# Editing an antibody against a Dothideomycetes GAG-pre-integrase domain-containing protein

Target sequence: MVVLEVIEPKYKSDSKWLKDAGYDGMPQFMISYGLKFPEDIDEAKKLIDGFREEQQAEFEAKYKRNTTDPKVIEAAMLWHRRMGHMNYHAVKELPQHSTGMDVDFSKLNVNDLPACSACSSAGMNPFEET

Starting antibody Fv, with heavy and light chains each numbered sequentially: VH: QVQLVQSGAEVKKPGSSVKVSCKASGYNFSTSYMHWVRQAPGQGLEWMGWIIALNGLTQYNEKFKGRVTITADKSTSTAYMELSSLRSEDTAVYYCARFGGHTAYWGQGTTVTVSS VL: DIQMTQSPSSLSASVGDRVTITCKASQNIYEDLAWYQQKPGKAPKSLISSADILQSGVPSRFSGSGSGTDFTLTISSLQPEDFATYFCQQDNGEPYTFGQGTKVEIK

Here is the predicted structure of the unmutated complex.
Amino acid sequence: MVVLEVIEPKYKSDSKWLKDAGYDGMPQFMISYGLKFPEDIDEAKKLIDGFREEQQAEFEAKYKRNTTDPKVIEAAMLWHRRMGHMNYHAVKELPQHSTGMDVDFSKLNVNDLPACSACSSAGMNPFEET
Amino acid sequence: QVQLVQSGAEVKKPGSSVKVSCKASGYNFSTSYMHWVRQAPGQGLEWMGWIIALNGLTQYNEKFKGRVTITADKSTSTAYMELSSLRSEDTAVYYCARFGGHTAYWGQGTTVTVSS
Amino acid sequence: DIQMTQSPSSLSASVGDRVTITCKASQNIYEDLAWYQQKPGKAPKSLISSADILQSGVPSRFSGSGSGTDFTLTISSLQPEDFATYFCQQDNGEPYTFGQGTKVEIK
């Protein structure tokens, strides 16, 4: 199964987290950790919270190591939308003077840009050059 | 590989009860939810409840609470749904389903017809 | 209870058309939404889980999107085998509830 959009760990519901981790649901997860279903369900939720936090920290560390300046990311997403959801490679090629902003897209790593749900709904992939 | 095989169609009179079976294979029956969902003719799907076979814990849709009983037999990997005090509006196709992970698996459905 | 409202209730379309079906939840269900296809006399078949995860064996012309309360199923180029009824379902909270269905018919 291929996930079409990466959701930050902190935004996952417990249900989504469990599915992504390969569990059928809370009972299977709880049994694998020696917890009694349903008596220990609050403990199980705390475990999931802890795992979610650890995964979020790993996501953020990876993001920072590979990151474009957050202001450059914000500007790139603005121009993506302003230009009719143009692909991200085309955004990177926009001349700096034509953007009217003190933003240097030469340092933009296209893979640092978030997925765009509007593009997905329209059957478009902004990470692909078309 | 996951299969859910349900018992055959039933014709019942108002006021009686029906018990539908669902035999599961291809996954860990005892630690997975087994759901029951029904679909009246020309209507949408309606969730009735679930069971965890490991400990017999159930949850029911309040609409059916008091009339529905869901049970499971771990030794045969079979779940059961019993609906009592049947009415004509209980005429429907009844499905067992495994909702869990990223894929849902459904039984073939059991038609229950309640007619006077 | 979380109410799921699909739109439209039915539509007529030709082979090759792009079809869009929407599903609205009465409260935030995050991404806890599935899409099913059902043909007459058959059980529902899973298409999409968690709003946008395409199930194994489902053609890539099917896609899902959305989070929170507004969700969309898209068929990019309708095929003859896609004439069916489509349902959304939330699994965020009990009772689990389904949309009323959208029937896709041949024009």

All structures and binding outcomes here are computational predictions, and none has been measured by experiment.

## The heavy loops and light CDR-L1

The first variant carries heavy Leu54→Val in CDR-H2 and ranks level with the starting design. The start has no reliable pose, and the shorter hydrophobic side chain only grazes target Ile31. The starting design remains the reference, the best so far, on which each variant is built.

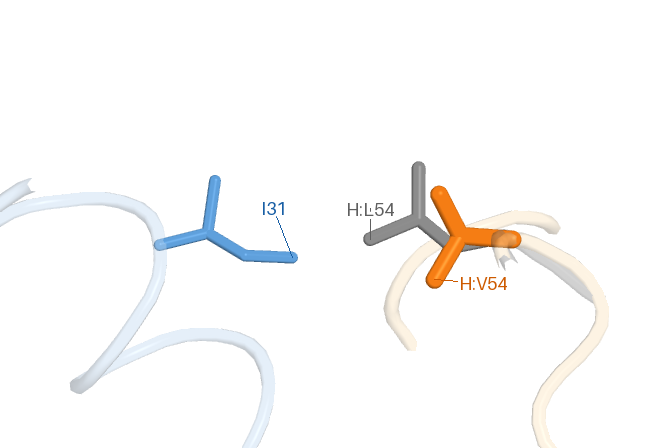
Heavy Leu54→Val near target Ile31, with the old side chain gray, the new one orange and target residues blue. The close-ups each come from a single predicted structure, whose polar contacts are dashed; the text counts only contacts that most of the models share.

With light Asp32→Ala in CDR-L1, computed binding goes down. The edit removes a carboxylate that could accept hydrogen bonds, but neither design settles into a dependable pose, so contacts cannot explain the loss. Asp32 stays.

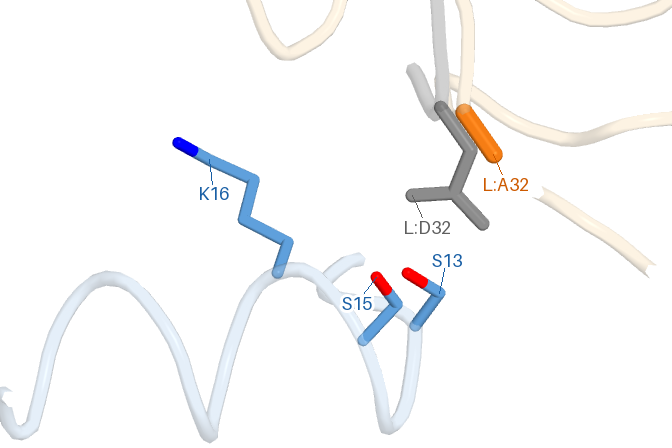
Light Asp32→Ala with target Ser13, Ser15 and Lys16.

Heavy Gly100→Ser in CDR-H3 leaves the ranking essentially unchanged. Serine adds a small hydroxyl side chain, yet the antibody's placement remains uncertain. The edit is dropped.

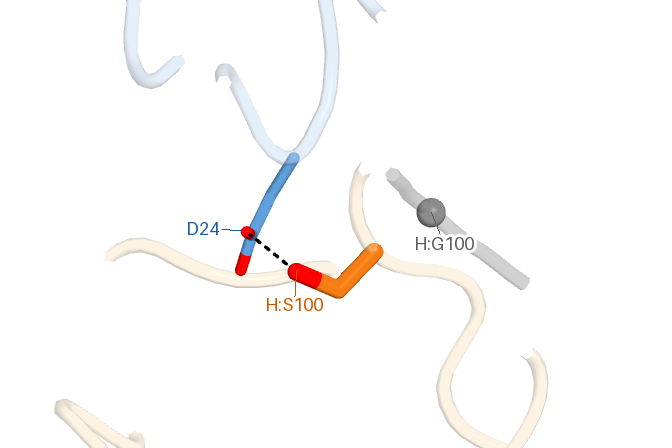
Heavy Gly100→Ser with target Asp24.

Pairing heavy Tyr33→Phe in CDR-H1 with heavy Arg98→Thr in CDR-H3 makes little predicted difference. One edit removes a hydroxyl while keeping the ring, and the other removes a positive charge. Without a trustworthy pose, this says little about either position, and neither edit is kept.

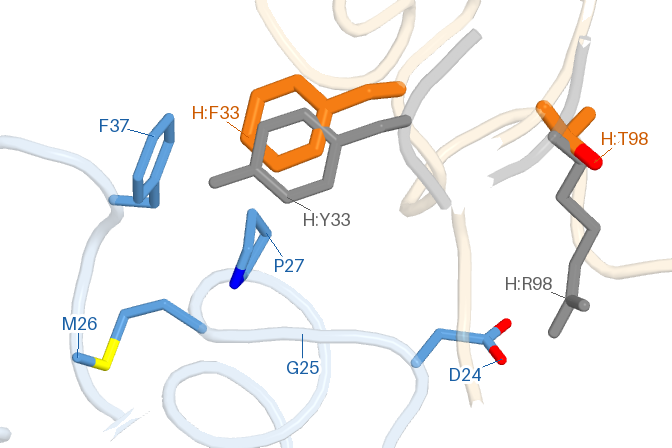
Heavy Tyr33→Phe and Arg98→Thr with target Asp24, Gly25, Met26, Pro27 and Phe37.

Heavy Tyr33→Val, Ile52→Thr and Gly100→His, one in each heavy CDR, bring a large predicted gain. A defined pose now appears. Heavy Val33 rests against target Asp24 and hydrogen-bonds to it through its own backbone. Heavy Thr52 lies against Pro27 and Ile31 on a target helix, while heavy His100 hydrogen-bonds to target Asp24 and the backbone of target Gly22.

Smaller side chains at 33 and 52 may let the antibody approach closely, while histidine offers the target loop a polar partner. No edit can be credited alone, and this variant becomes the reference.

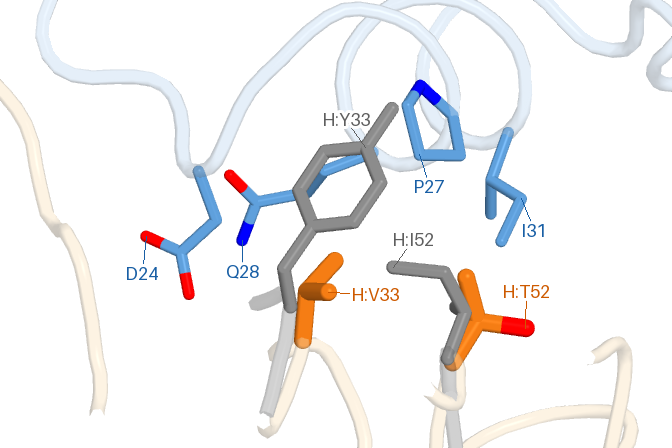
Heavy Tyr33→Val and Ile52→Thr with target Asp24, Pro27, Gln28 and Ile31, the old binder overlaid on the new pose.

## Around the target's Lys12–Asp24 stretch

The next variant combines heavy Asn55→Leu in CDR-H2 with heavy Phe99→His and His102→Gln in CDR-H3, and it ranks far lower. Leu55 sits more fully against target Ile31 than asparagine does. His99, like phenylalanine, only brushes target Tyr23 and Asp24. Gln102 preserves histidine's packing against target Lys19 and its hydrogen bond to target Asp20. These contacts do not account for the loss, and all three edits are discarded.

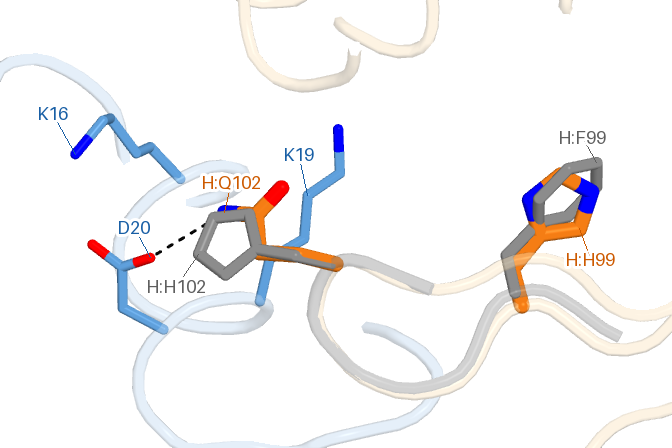
Heavy His102→Gln and Phe99→His with target Lys16, Lys19 and Asp20.

Light Tyr30→Ser and Asp32→His in CDR-L1, together with light Ile53→Lys in CDR-L2, are strongly disfavored by the calculation. In the reference, Tyr30 leans on target Lys12, Asp32 hydrogen-bonds to target Ser13 and lies against Ser15, and Ile53 skims target Lys16. The variant has no reliable pose. Trading an acid for histidine and adding a lysine plausibly suits this lysine-rich stretch poorly, though losing the tyrosine ring could also matter. The reference stands.

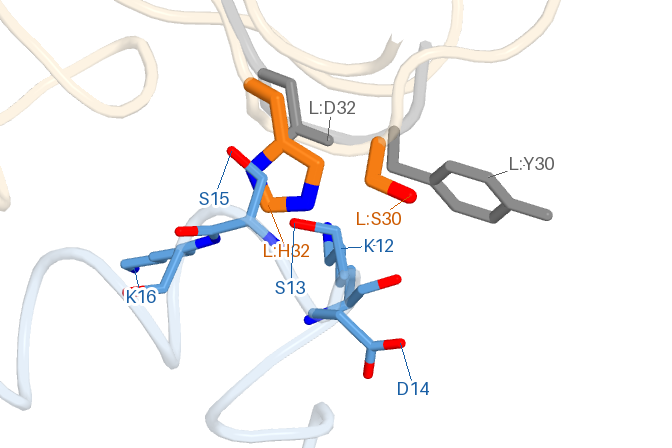
Light Asp32→His and Tyr30→Ser with target Lys12 through Lys16, the variant overlaid on the earlier design's pose.

Light Ile53→Tyr, tried alone, has no appreciable effect on computed binding. Isoleucine's faint contact with target Lys16 gives way to a ring with no consistent partner. The position appears peripheral, and Ile53 is retained.

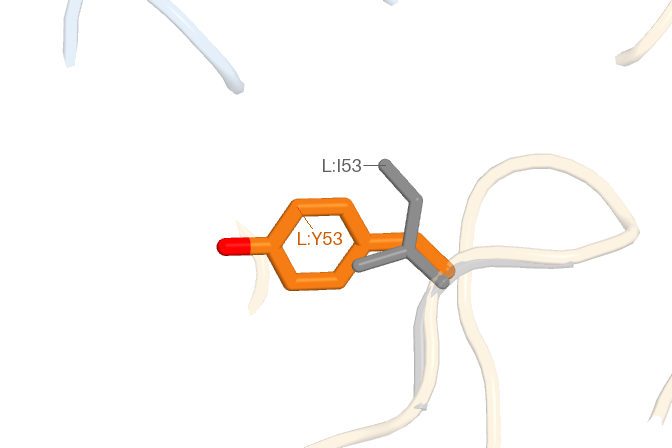
Light Ile53→Tyr, with the old binder overlaid on the new pose and no target residue near enough to draw.

A variant with heavy Leu54→Phe in CDR-H2 and heavy Phe99→Val and Gly101→Asn in CDR-H3 is predicted to bind much worse. Phe54 makes fuller contact with target Ile31, and position 99 stays marginal, now skimming target Lys19 and Asp24. Gly101's backbone-to-backbone hydrogen bond with target Tyr23 disappears, leaving Asn101 only loosely near target Lys19 and Gly22. Glycine may allow a close approach or backbone shape that asparagine cannot, although the edits are not separated. None is kept.

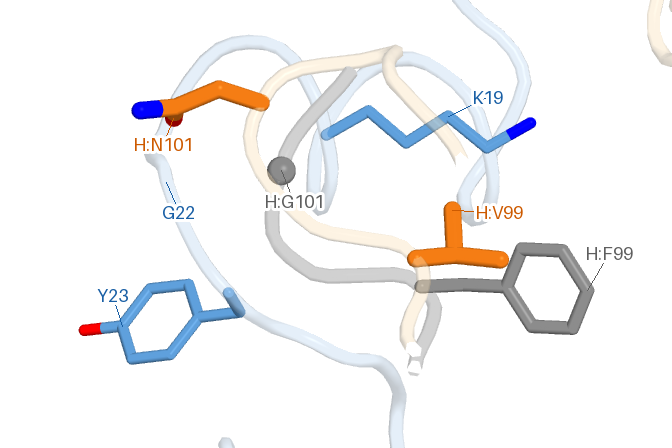
Heavy Gly101→Asn and Phe99→Val with target Lys19, Gly22 and Tyr23.

With light Tyr30→His and the framework edit light Ser49→Phe, computed binding falls sharply. His30 replaces tyrosine's packing on target Lys12 with a hydrogen bond to that residue's backbone and contact with target Ser13. Ser49 just reaches target Lys19, whereas Phe49 finds no steady partner.

The pose also shifts. Heavy Gly101 loses its bond to target Tyr23, and light Glu31 loses its packing and hydrogen bond at target Lys12. The new bond may not repay that wider disruption, and the reference is unchanged.

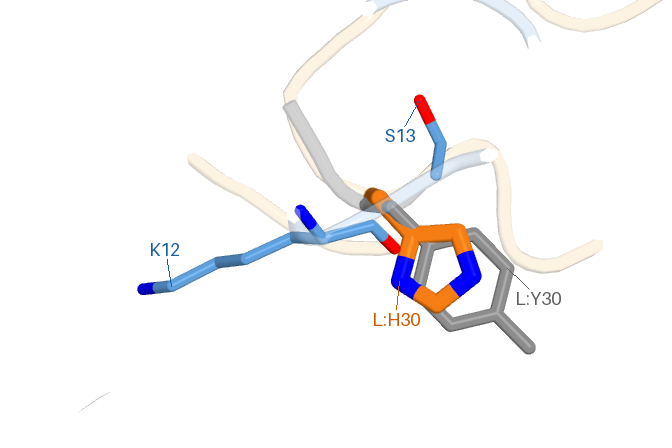
Light Tyr30→His with target Lys12 and Ser13.

## CDR-H2 and the two CDR1 loops

Heavy Leu57→Trp in CDR-H2 ranks higher. Leucine contacts only target Phe37. Tryptophan keeps that contact and extends over Pro27, Met30 and Ile31 on the target helix and Lys36 in the following loop. Its broad ring system probably suits this largely nonpolar surface by covering more of it. The predicted gain belongs to this single edit, and Trp57 enters the reference.

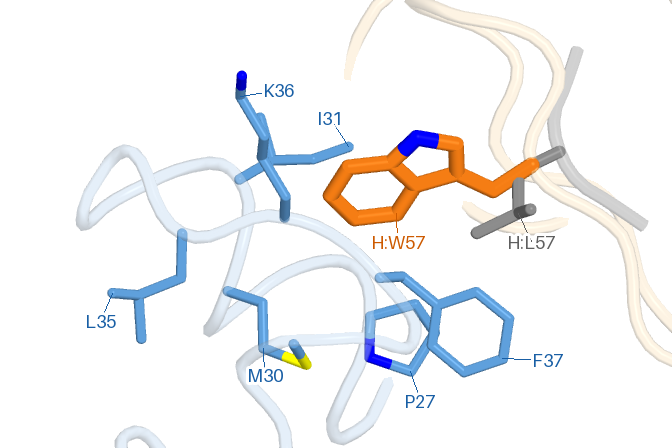
Heavy Leu57→Trp with target Pro27, Met30, Ile31, Leu35, Lys36 and Phe37.

Heavy Thr31→Asp in CDR-H1 and light Tyr30→Ile in CDR-L1 together give a predicted gain. Heavy position 31 hydrogen-bonds to target Gln28 through its backbone both before and after. Light Tyr30 touches target Lys12 and Ser13 in the reference, while Ile30 touches only Ser13.

Nearby, light Glu31 leaves target Lys12 and bonds to the backbone of target Ser13, and heavy Asn55 settles against target Ile31. A small improvement in overall fit is plausible, but the contacts do not show which edit is responsible. Both are carried forward.

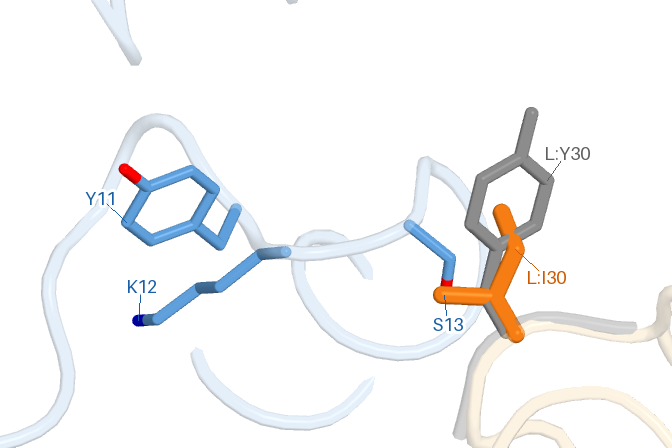
Light Tyr30→Ile with target Tyr11, Lys12 and Ser13.

## The polar contacts and their neighbors

Heavy Asp31→Gly, heavy Trp50→Leu in CDR-H2 and light Asp91→Glu in CDR-L3 produce a large predicted loss. Gly31 keeps the backbone bond to target Gln28. Leu50 still meets target Pro27 but lacks tryptophan's contact with target Phe37. The longer Glu91 retains the salt bridge to target Lys19 while losing aspartate's hydrogen bond to target Ser15.

Heavy Gly101 gains a backbone bond to target Lys19, but heavy Asn55 parts from target Ile31, and heavy Trp57 from target Pro27 and Met30. Looser hydrophobic packing and the missing serine bond may both contribute. The edits are set aside.

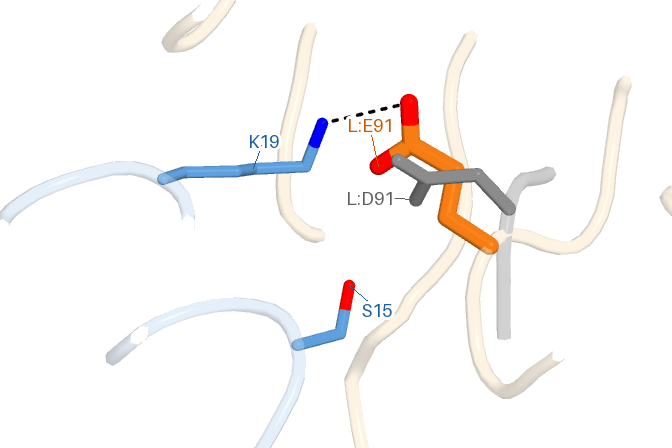
Light Asp91→Glu with target Ser15 and Lys19.

Heavy Gly101→Glu combined with light Asp32→Tyr is strongly disfavored by the calculation. The antibody adopts a different pose. In place of glycine's bond to target Tyr23, the Glu101 backbone bonds to target Glu5. Tyr32 lies against target Met1, giving up aspartate's contacts with target Ser13 and Ser15. Either larger side chain may be incompatible with the earlier fit, and neither is adopted.

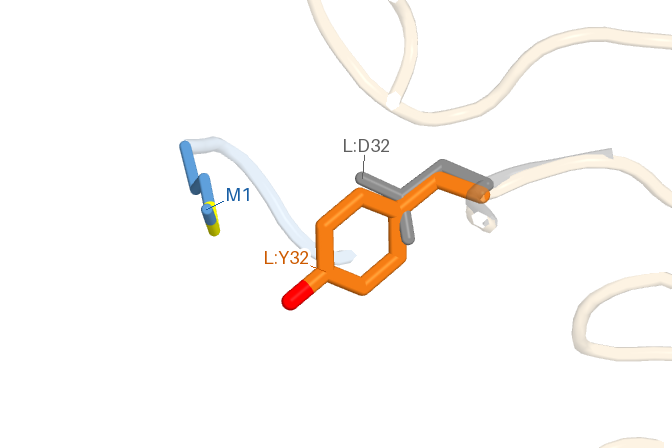
Light Asp32→Tyr with target Met1, the old binder overlaid on the new pose.

Heavy Arg98→Gly on its own ranks lower. Arginine lies against target Asp24 and forms a salt bridge with it, whereas glycine makes no lasting target contact. Heavy His100 gains packing against Asp24, apparently too little to replace the charge pair. Arg98 stays. Its earlier replacement by threonine came in a design with no settled pose, which may explain why no cost showed there.

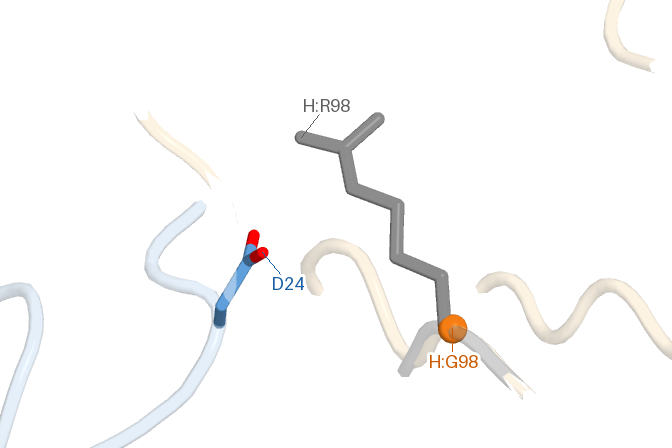
Heavy Arg98→Gly with target Asp24.

With heavy Asp31→Asn and His100→Arg, the antibody is predicted to bind worse. Asn31 keeps the backbone bond to target Gln28 and adds a side-chain bond, and light Ile30 and Glu31 gain contact with target Lys12. Arg100, however, only rests against target Asp24, without histidine's hydrogen bond. Geometry may matter more here than added positive charge, although the edit at 31 could share the cost. The reference holds.

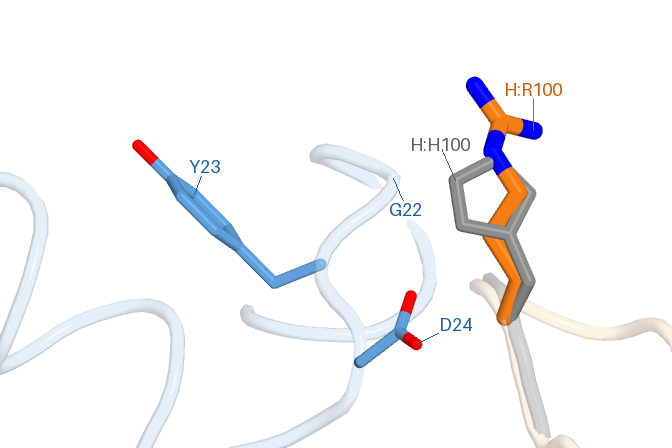
Heavy His100→Arg with target Gly22, Tyr23 and Asp24.

Heavy Val33→Arg sends computed binding steeply down. Arginine keeps valine's packing and backbone bond with target Asp24, adds a bond to that residue's backbone, and reaches target Pro27. Meanwhile, heavy Thr52 and Asn55 lose target Ile31, and heavy Trp57 loses target Met30. The long side chain seems to push CDR-H2 off the helix, which fits the lack of a settled pose with bulky tyrosine or phenylalanine here. Val33 is retained.

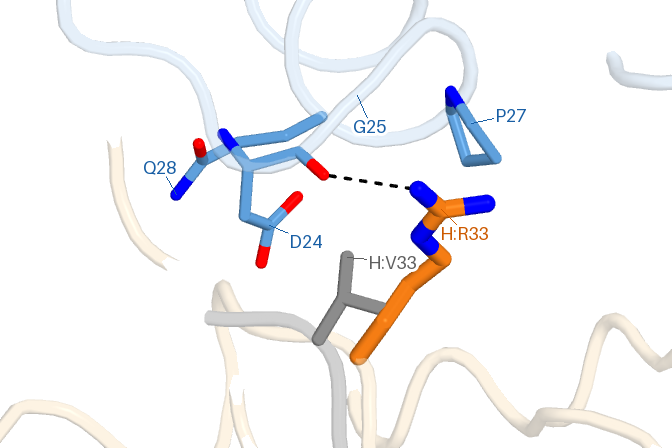
Heavy Val33→Arg with target Asp24, Gly25, Pro27 and Gln28.

## The complex as a whole

The best design carries heavy Thr31→Asp, Tyr33→Val, Ile52→Thr, Leu57→Trp and Gly100→His, plus light Tyr30→Ile. It ranks far above the start, and its interface is predicted with confidence.

Final sequence: VH: QVQLVQSGAEVKKPGSSVKVSCKASGYNFSDSVMHWVRQAPGQGLEWMGWITALNGWTQYNEKFKGRVTITADKSTSTAYMELSSLRSEDTAVYYCARFHGHTAYWGQGTTVTVSS VL: DIQMTQSPSSLSASVGDRVTITCKASQNIIEDLAWYQQKPGKAPKSLISSADILQSGVPSRFSGSGSGTDFTLTISSLQPEDFATYFCQQDNGEPYTFGQGTKVEIK

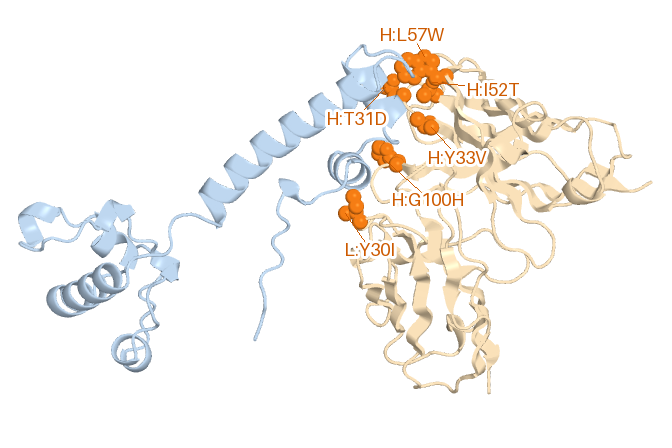
The final complex, with the target pale blue, the binder pale orange and side chains that differ from the start as orange spheres.

## What this target wants from a binder

On the target's nonpolar patch of Pro27, Met30, Ile31 and Phe37, the predictions favor broad aromatic coverage. Heavy Trp57 has the most direct support, with heavy Trp50, Thr52, Leu54 and Asn55 completing the packing. Next to the patch, they favor a compact residue such as valine at heavy 33. Heavy 31 holds target Gln28 through its backbone, so its side-chain needs are less clear.

At the target's Gly22–Asp24 loop, they favor heavy Arg98 for the salt bridge to Asp24, heavy His100 for a hydrogen bond to the same acid, and heavy Gly101 for backbone pairing with Tyr23. Heavy His102 extends this region to target Lys19 and Asp20.

Along the target's serine- and lysine-rich stretch, they favor short acidic side chains: light Asp32 at Ser13 and Ser15, and light Asp91 at Ser15 and Lys19. Light Ile30, Glu31 and Ser50 add contacts around target Ser13 and Lys16. Evidence for many of these preferences comes from combined edits and is therefore tentative.

The predictions argue against bulk at heavy 33, removing the side chain at heavy 98, and replacing heavy Gly101 or light Asp32. They also disfavor edits that add a local contact while loosening the fit elsewhere, especially the grip of CDR-H2 on the nonpolar patch.